# A minibinder on the strands of PCu(A)C

A phenylalanine flanked by two glycines marks one strand of our target, the copper chaperone PCu(A)C from Cereibacter changlensis. Our binder is a 75-residue miniprotein. All structures and binding outcomes here come from computer prediction, not measurement.

Target sequence: MRLVLFCLALLSTPALAEEHHHLAEAGGLRVLHAWTAATTGREADVFLRIENRGDEEAMLTGASVAEAGRVEIVGFGFQEGAEVWTRLPSLPIPAKITIELEPHSLALRLKDIGEPLEAGQHLDMVLEFGATRLPVEVEVGPAGATSHSHAGHDH

Starting binder: MPLSVRRRLPDPVAPYVHPARRRLRGRDFVVYALADGGEVTFFFTGASFLSDEDRERTADEVYPELLEVLRRRAQ

Predicted structure:
């Protein structure tokens, strides 16, 4: 009996690529857990974690996504005692520091959204660190979500 | 609500964010001082180990740095 089956080739590569949906890297920069909430409105906030593992400050200067007319970097603040979000032209990220863009702190605000964002959808966003472009996949969670949930149900 | 500290500015300014790298009890973190109009808000991202007292003290340490930066930008 001389039945020899050849081992399967590396057809598993596409599955390994899918494991990177929530992680993006460029040089010393890593972006993780990008998410937003489903909405029928024309604005939505994208939240994520940025790790600067490099030796120099990184400057987040912008972002773009096909689903929105523009993306703004916004910071949570106060004016005359009222809570407001303020547009920032850039966000500096010191060397060897991890930051969180999260509700009531910092966000990437999508503006002029063309079509509703639906739970379960993924958006292809590009973050701009000066001349460096970093593609990031954004997960759209349930409407009203206030945190990233990778495996659970929202309430 | 995120944990933040507020201070008033002597003069109103256009929106500006100042990062301040700090180290406390062997841990590095960043404080973002967001100046807009006559107020500044200090955010302590990635620094849940800080007490309320730590945040207030850190804001007081960063505040004069922010004022110096704002003064230079106005020139």
């Amino acid at each position: 009996m001389r039945l020899v089956l050849f081992c399967l080739a590396l057809l598993s590569t596409p599955a390994l690529a899918e494991e990177h949906h929530h992680l993006a890297e460029a040089g010393g920069l890593r972006v993780l857990h990008a998410w937003t909430a489903a909405t029928t409105g024309r604005e939505a906030d994208v939240f994520l974690r940025i790790e600067n593992r490099g030796d120099e400050e990184a400057m987040l200067t912008g972002a773009s996504v096909a689903e929105a007319g523009r993306v703004e970097i916004v910071g949570f603040g106060f004016q005359e005692g009222a809570e407001v979000w303020t547009r920032l032209p850039s966000l500096p990220i010191p060397a060897k520091i991890t930051i969180e863009l999260e509700p009531h702190s910092l966000a990437l605000r999508l503006k002029d959204i063309g079509e509703p964002l639906e739970a379960g959808q993924h958006l292809d966003m590009v973050l701009e660190f000066g001349a460096t472009r970093l593609p990031v996949e954004v997960e759209v969670g349930p409407a009203g979500a206030t945190s990233h949930s990778h495996a659970g149900h929202d309430h | 609500m995120p944990l933040s500290v507020r201070r008033r500015l002597p003069d109103p300014v256009a929106p500006y964010v100042h990062p301040a790298r700090r180290r406390l009890r062997g841990r590095d973190f960043v404080v973002y001082a967001l100046a807009d109009g006559g107020e500044v808000t200090f955010f302590f991202t990635g620094a849940s180990f800080l007490s309320d007292e730590d945040r207030e003290r850190t804001a007081d340490e960063v505040y004069p740095e922010l004022l110096e930066v704002l003064r230079r930008r106005a020139q």

Residues numbered below 50 in this discussion belong to the binder, and higher numbers to the target. Each variant is built on the baseline, the best design so far, and compared with it.

## The first and third strands

We begin with Arg6Glu and Phe29His. Arg6 lies against the target's Phe78, while Phe29 grazes Ile97. The pair leaves a much weaker predicted binder, with no reliable pose. Reversing a charge or making a ring more polar could each be responsible.

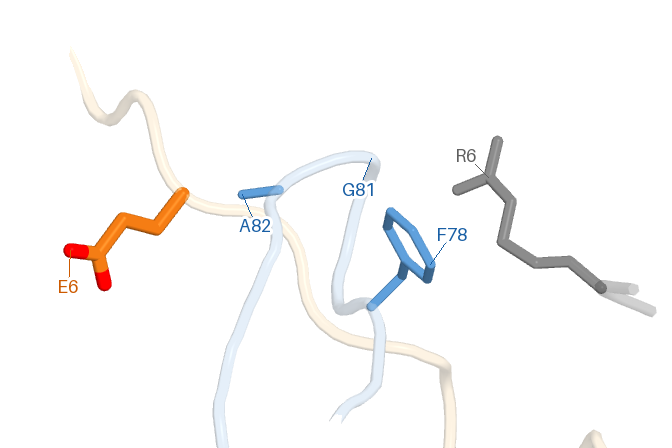
Arg6Glu overlaid on the earlier pose near Phe78, with the old side chain gray, the new one orange and target residues blue. Here and below, any dashes link polar atoms that lie close in one sampled model; the text counts only contacts that most of the models share.

Let's talk about Tyr32Phe and Asp36Ser. Tyr32 rests on Leu91, Pro92, Ile99 and Leu106 and hydrogen-bonds to the Pro92 backbone; Asp36 bonds to Gln79 and Thr86. The pair hurts predicted binding. Phe32 keeps the aliphatic contacts but loses Pro92, and Ser36 only brushes Thr86. Both give up hydrogen bonds, so either may contribute.

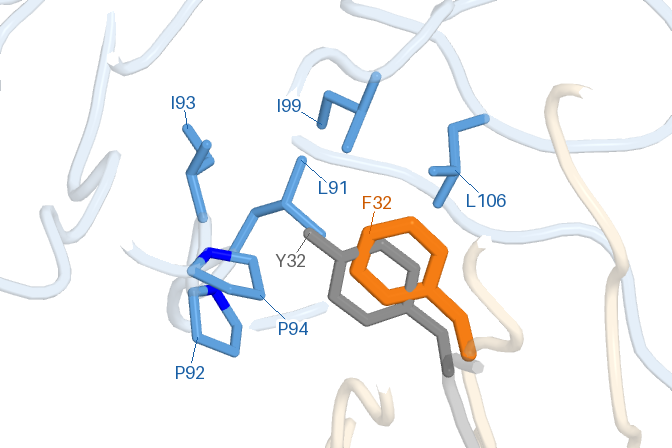
Tyr32Phe among Leu91, Pro92, Ile99 and Leu106.

## The fourth strand and the target's Phe76

Ser4Met changes a loop residue with no steady contact, and Phe43Asp replaces a ring lying on Phe76 and Ser105. Should they be adopted, the target is expected to be held far more weakly. No dependable pose emerges, perhaps because a carboxylate pays heavily to shed water beside an aromatic ring.

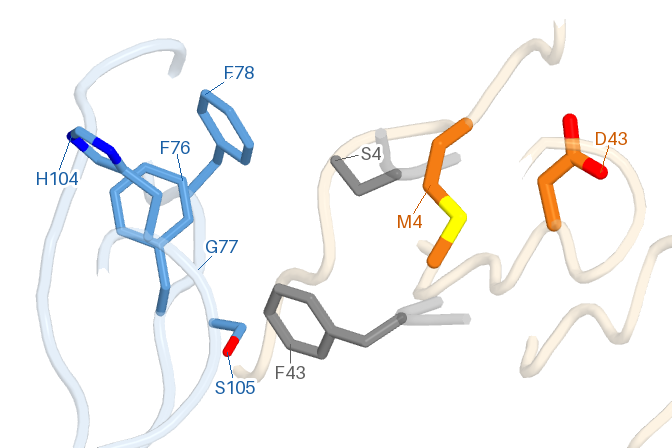
Phe43Asp and Ser4Met overlaid on the earlier pose near Phe76, Phe78 and Ser105.

Next, Phe43Met is paired with Val17Ala, which trims a second-strand residue touching Leu88 and Pro92. With these mutations, the modelled complex seems far more loosely bound. Its pose is uncertain, and this variant alone cannot tell us which mutation matters.

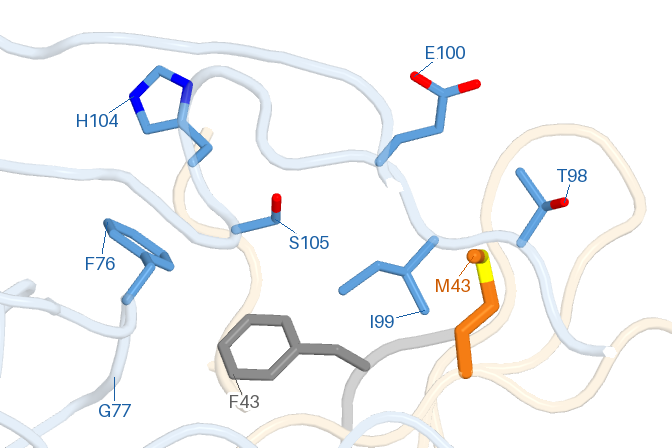
Phe43Met overlaid on the earlier pose near Phe76 and Ser105.

Thr41Met enlarges a residue skimming Phe76, Gly77 and Phe78. Thr45Gly removes a side chain from a residue that touches Ile99 and bonds to the Glu100 backbone. Predicted binding, given both, drops sharply, leaving no trustworthy pose. Methionine may crowd the interface, or glycine may cost contacts and loosen the strand.

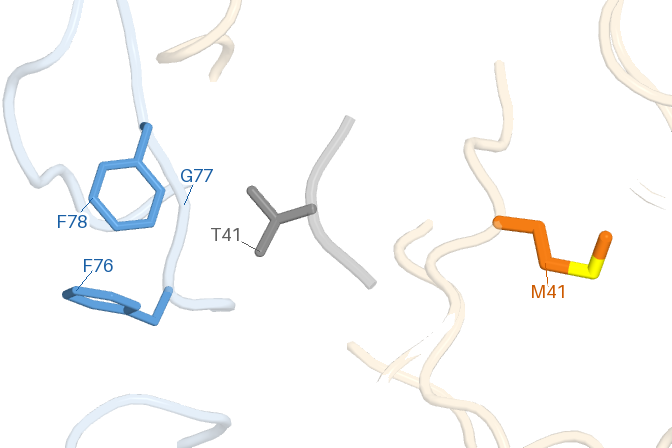
Thr41Met overlaid on the earlier pose beside Phe76, Gly77 and Phe78.

Glu39Gln neutralizes a residue that touches Phe78 and bonds to the Glu80 backbone, while Phe43Trp enlarges the ring on Phe76. Together they leave a far weaker predicted binder. No convincing pose is found; tryptophan may be too bulky here, though it is not tested alone.

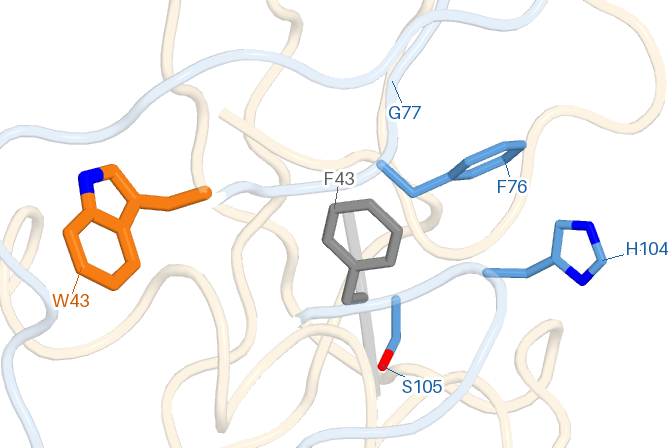
Phe43Trp overlaid on the earlier pose near Phe76 and Ser105.

Let's talk about Phe43Met by itself, again replacing the ring on Phe76 and Ser105. It greatly helps predicted binding and becomes the baseline. Met43 keeps both partners and reaches Leu106, while Thr41 settles against Gly77. A flexible, nonpolar chain probably fits this pose better. The result also points to Val17Ala as the liability in the earlier pairing.

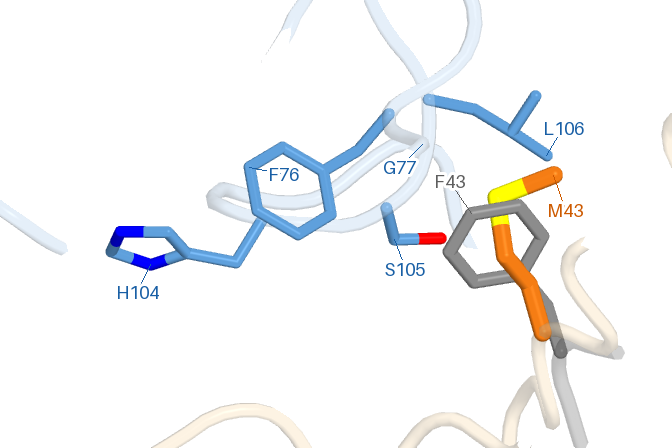
Phe43Met beside Phe76, Ser105 and Leu106.

## The target's stretch from Thr86 to Pro94

Arg21Ala shortens a second-strand residue that bonds to the Ala95 backbone and touches Ile97; Leu34Phe enlarges a third-strand residue resting on Leu88. Should both be adopted, the target is predicted to be held more tightly, so both are carried forward. The pose shifts. Ala21 keeps only Ile97, but Phe34 spans Thr86, Leu88 and Pro89. Val17 also gains Pro89, and Leu3 meets Phe76 and His104, while Pro15 and Val30 lose contacts. The ring's broader coverage plausibly outweighs the losses.

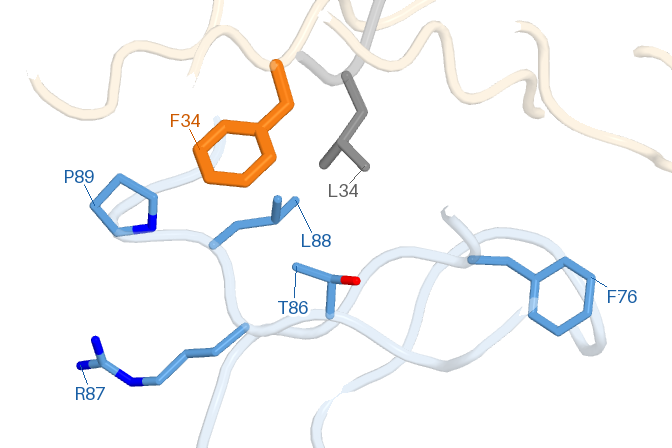
Leu34Phe against Thr86, Leu88 and Pro89.

Tyr32Glu replaces the ring that now covers Leu91, Pro92 and Leu106 and bonds to the Pro92 backbone. With it, the predicted complex seems much looser and has no reliable pose. The likely reason is a charge in a nonpolar patch; an ionized glutamate also cannot donate a hydrogen bond to a backbone carbonyl.

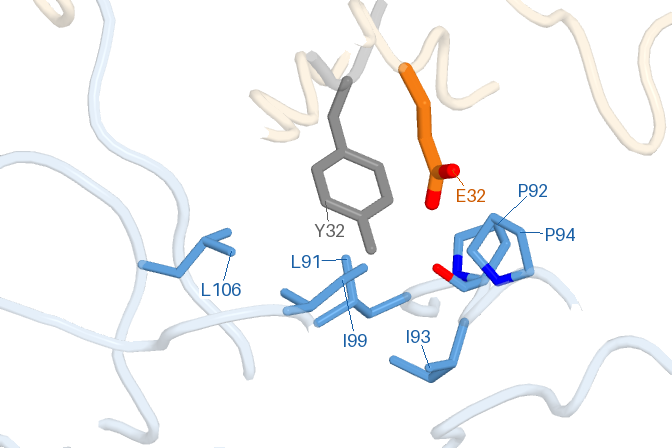
Tyr32Glu near Leu91, Pro92 and Leu106.

Phe34Leu takes the ring off Thr86, Leu88 and Pro89, leaving Ala21 in place. Predicted binding drops steeply. Leu34 reaches only Leu88, the pose moves, and Thr45 and Gly46 lose their bonds to Glu102. This single reversal supports a real role for Phe34, which may steady the whole binder.

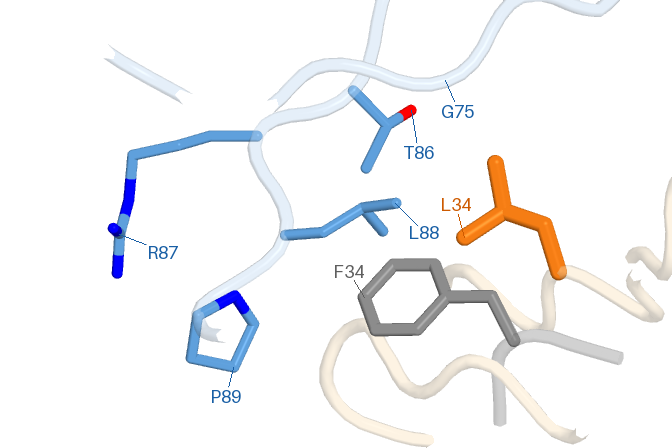
Phe34Leu beside Thr86, Leu88 and Pro89.

Val17Arg, where valine sits against Pro89 and Pro92, leaves a much weaker predicted binder. No credible pose remains. A long, charged side chain probably suits these proline rings poorly, and since alanine also appears costly, the spot seems to need moderate nonpolar bulk.

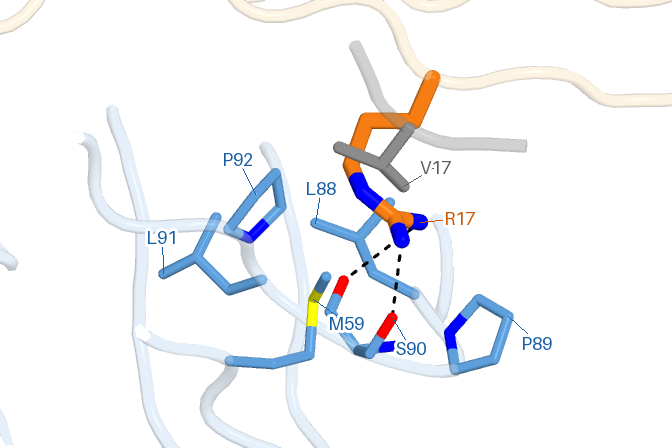
Val17Arg near Pro89 and Pro92.

Let's talk about Tyr32Leu with Phe34Leu, removing the rings on the Leu91 and Leu88 patches. They badly hurt predicted binding. Leu32 keeps Leu91 and Leu106 but loses Pro92 and its hydrogen bond, Leu34 keeps only Leu88, and binder bonds to Glu102 and Ser105 disappear. Phe34Leu is already costly alone, so the share due to Tyr32Leu is unclear.

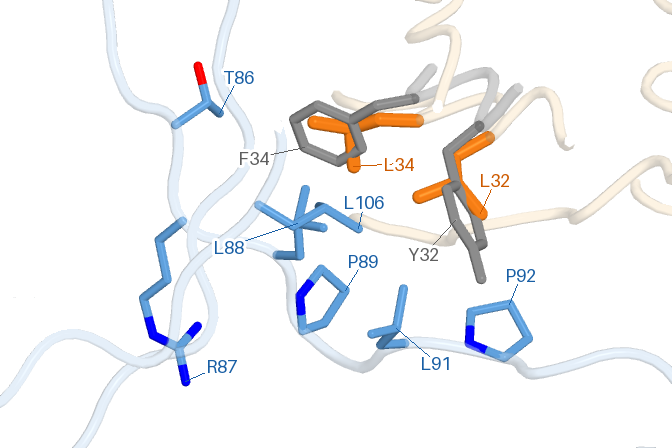
Tyr32Leu and Phe34Leu near Leu88, Pro89, Leu91, Pro92 and Leu106.

Val17Thr adds polarity beside Pro89 and Pro92, and Phe44Leu alters a residue whose backbone bonds to Ser105. Should they be adopted, the computed hold on the target is weaker. Thr17 retains only Pro92, Leu44 merely grazes Ser105, and Leu3 leaves Phe76 and His104. A preference for nonpolar bulk at position 17 fits, though Leu44 may contribute.

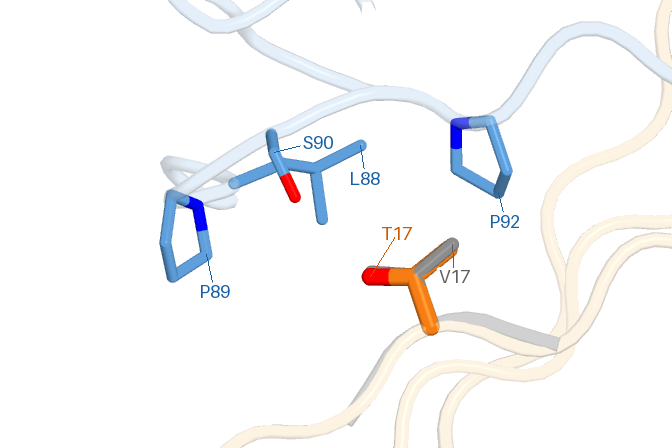
Val17Thr near Pro89 and Pro92.

## The central strands and their neighbors

Val30Ala trims a contact with Ile99, and Phe34Leu again removes the ring from Thr86, Leu88 and Pro89. With both, the modelled complex seems far more loosely bound. The binder shifts, leaving Ala30 scarcely on Ile99 and Leu34 brushing Phe76, while Leu3 and Val17 lose contacts. Losing Phe34 could be explanation enough.

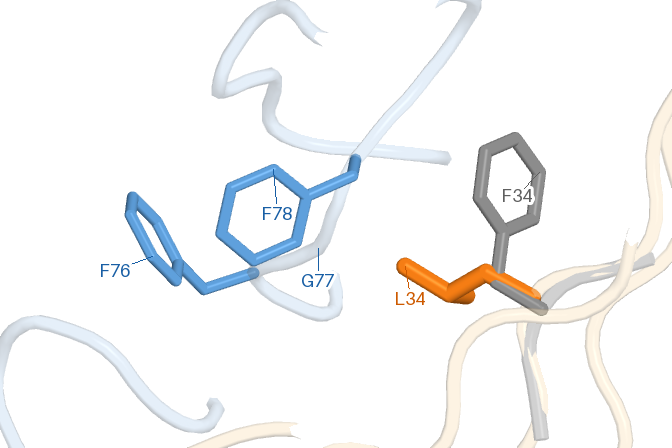
Phe34Leu near Phe76, Gly77 and Phe78, with the old binder overlaid on the new pose.

Phe34Thr puts a small polar residue in place of that same ring, and Phe44Tyr adds a hydroxyl to the residue backbone-bonded to Ser105. Predicted binding falls a long way. In a shifted pose, Thr34 just reaches Thr86, Tyr44 grazes Phe76, and Thr45 loses its bond to Glu102. Like leucine, threonine seems too small to span the patch, although Tyr44 is not tested separately.

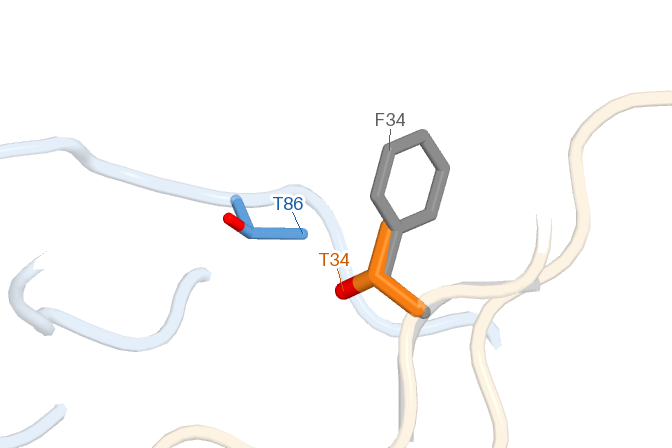
Phe34Thr beside Thr86, with the old binder overlaid on the new pose.

Pro19Ala alters a second-strand contact with Pro92 and Pro94, while Tyr32Trp enlarges the ring on Leu91, Pro92 and Leu106. The pair leaves a far weaker predicted binder. Trp32 keeps tyrosine's contacts, including the hydrogen bond, and adds Ile99, so its contacts do not explain the loss. Ala19 gives up Pro94, however, and binder contacts with Glu102 and His104 vanish. Either the missing proline or the larger ring may disturb the fit.

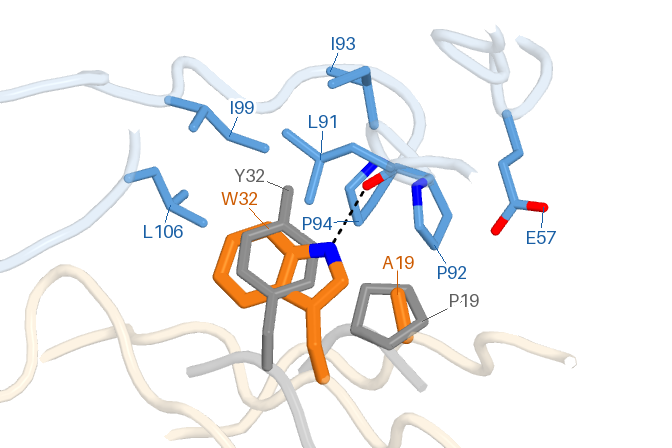
Tyr32Trp and Pro19Ala near Leu91, Pro92, Pro94, Ile99 and Leu106.

Let's talk about Ser4Ala and Met43Phe. Ser4 now skims Phe76, Gly77 and Phe78, and Met43 lies on Gly75 and Leu88. The pair helps predicted binding and is kept. Ala4 rests on Gly77 and Gln79 and forms a backbone-to-backbone bond with Phe78. Phe43 adds Phe76 and Thr86, and Met1 gains Phe76, Phe78 and Glu83 as Leu3 withdraws. Position 43 has different neighbors than at the start, which may explain why a ring now suits it, but neither mutation is isolated.

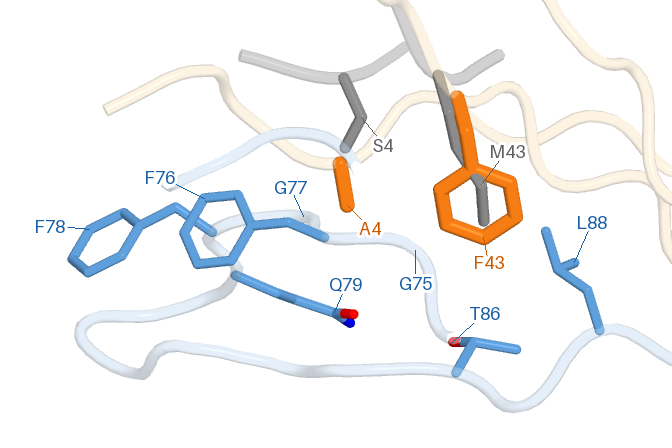
Met43Phe and Ser4Ala near Gly75, Phe76, Gly77, Phe78, Thr86 and Leu88.

## What the target wants

This last variant is the best overall, with a confidently modelled interface and far better predicted binding than the start. Its net changes are Ser4Ala, Arg21Ala and Leu34Phe.

Final binder: MPLAVRRRLPDPVAPYVHPAARRLRGRDFVVYAFADGGEVTFFFTGASFLSDEDRERTADEVYPELLEVLRRRAQ

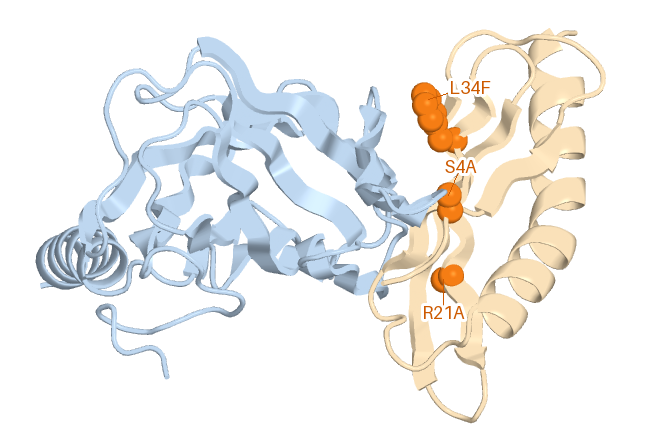
The final complex, with the target pale blue, the binder pale orange and side chains that differ from the start as orange spheres.

The predictions favor a broad nonpolar face edged with hydrogen bonds. Binder position 34 prefers phenylalanine across the target's Thr86, Leu88 and Pro89. Position 32 does best with tyrosine, covering Leu91 and Leu106 while bonding to the Pro92 backbone, and position 17 with valine against Pro89 and Pro92. Position 43 favors methionine or phenylalanine near Phe76, apparently depending on the pose.

At the edges, the best model pairs the backbones of Pro2 and Ala4 with the target's Phe78, and bonds binder residues 44 to 46 to the stretch from Glu100 to Ser105. The predictions argue against charges at positions 17 and 32 and smaller side chains at 17 and 34. Less certainly, since these come only from paired mutations, they also disfavor tryptophan at 32 or 43, aspartate at 43 and glycine at 45.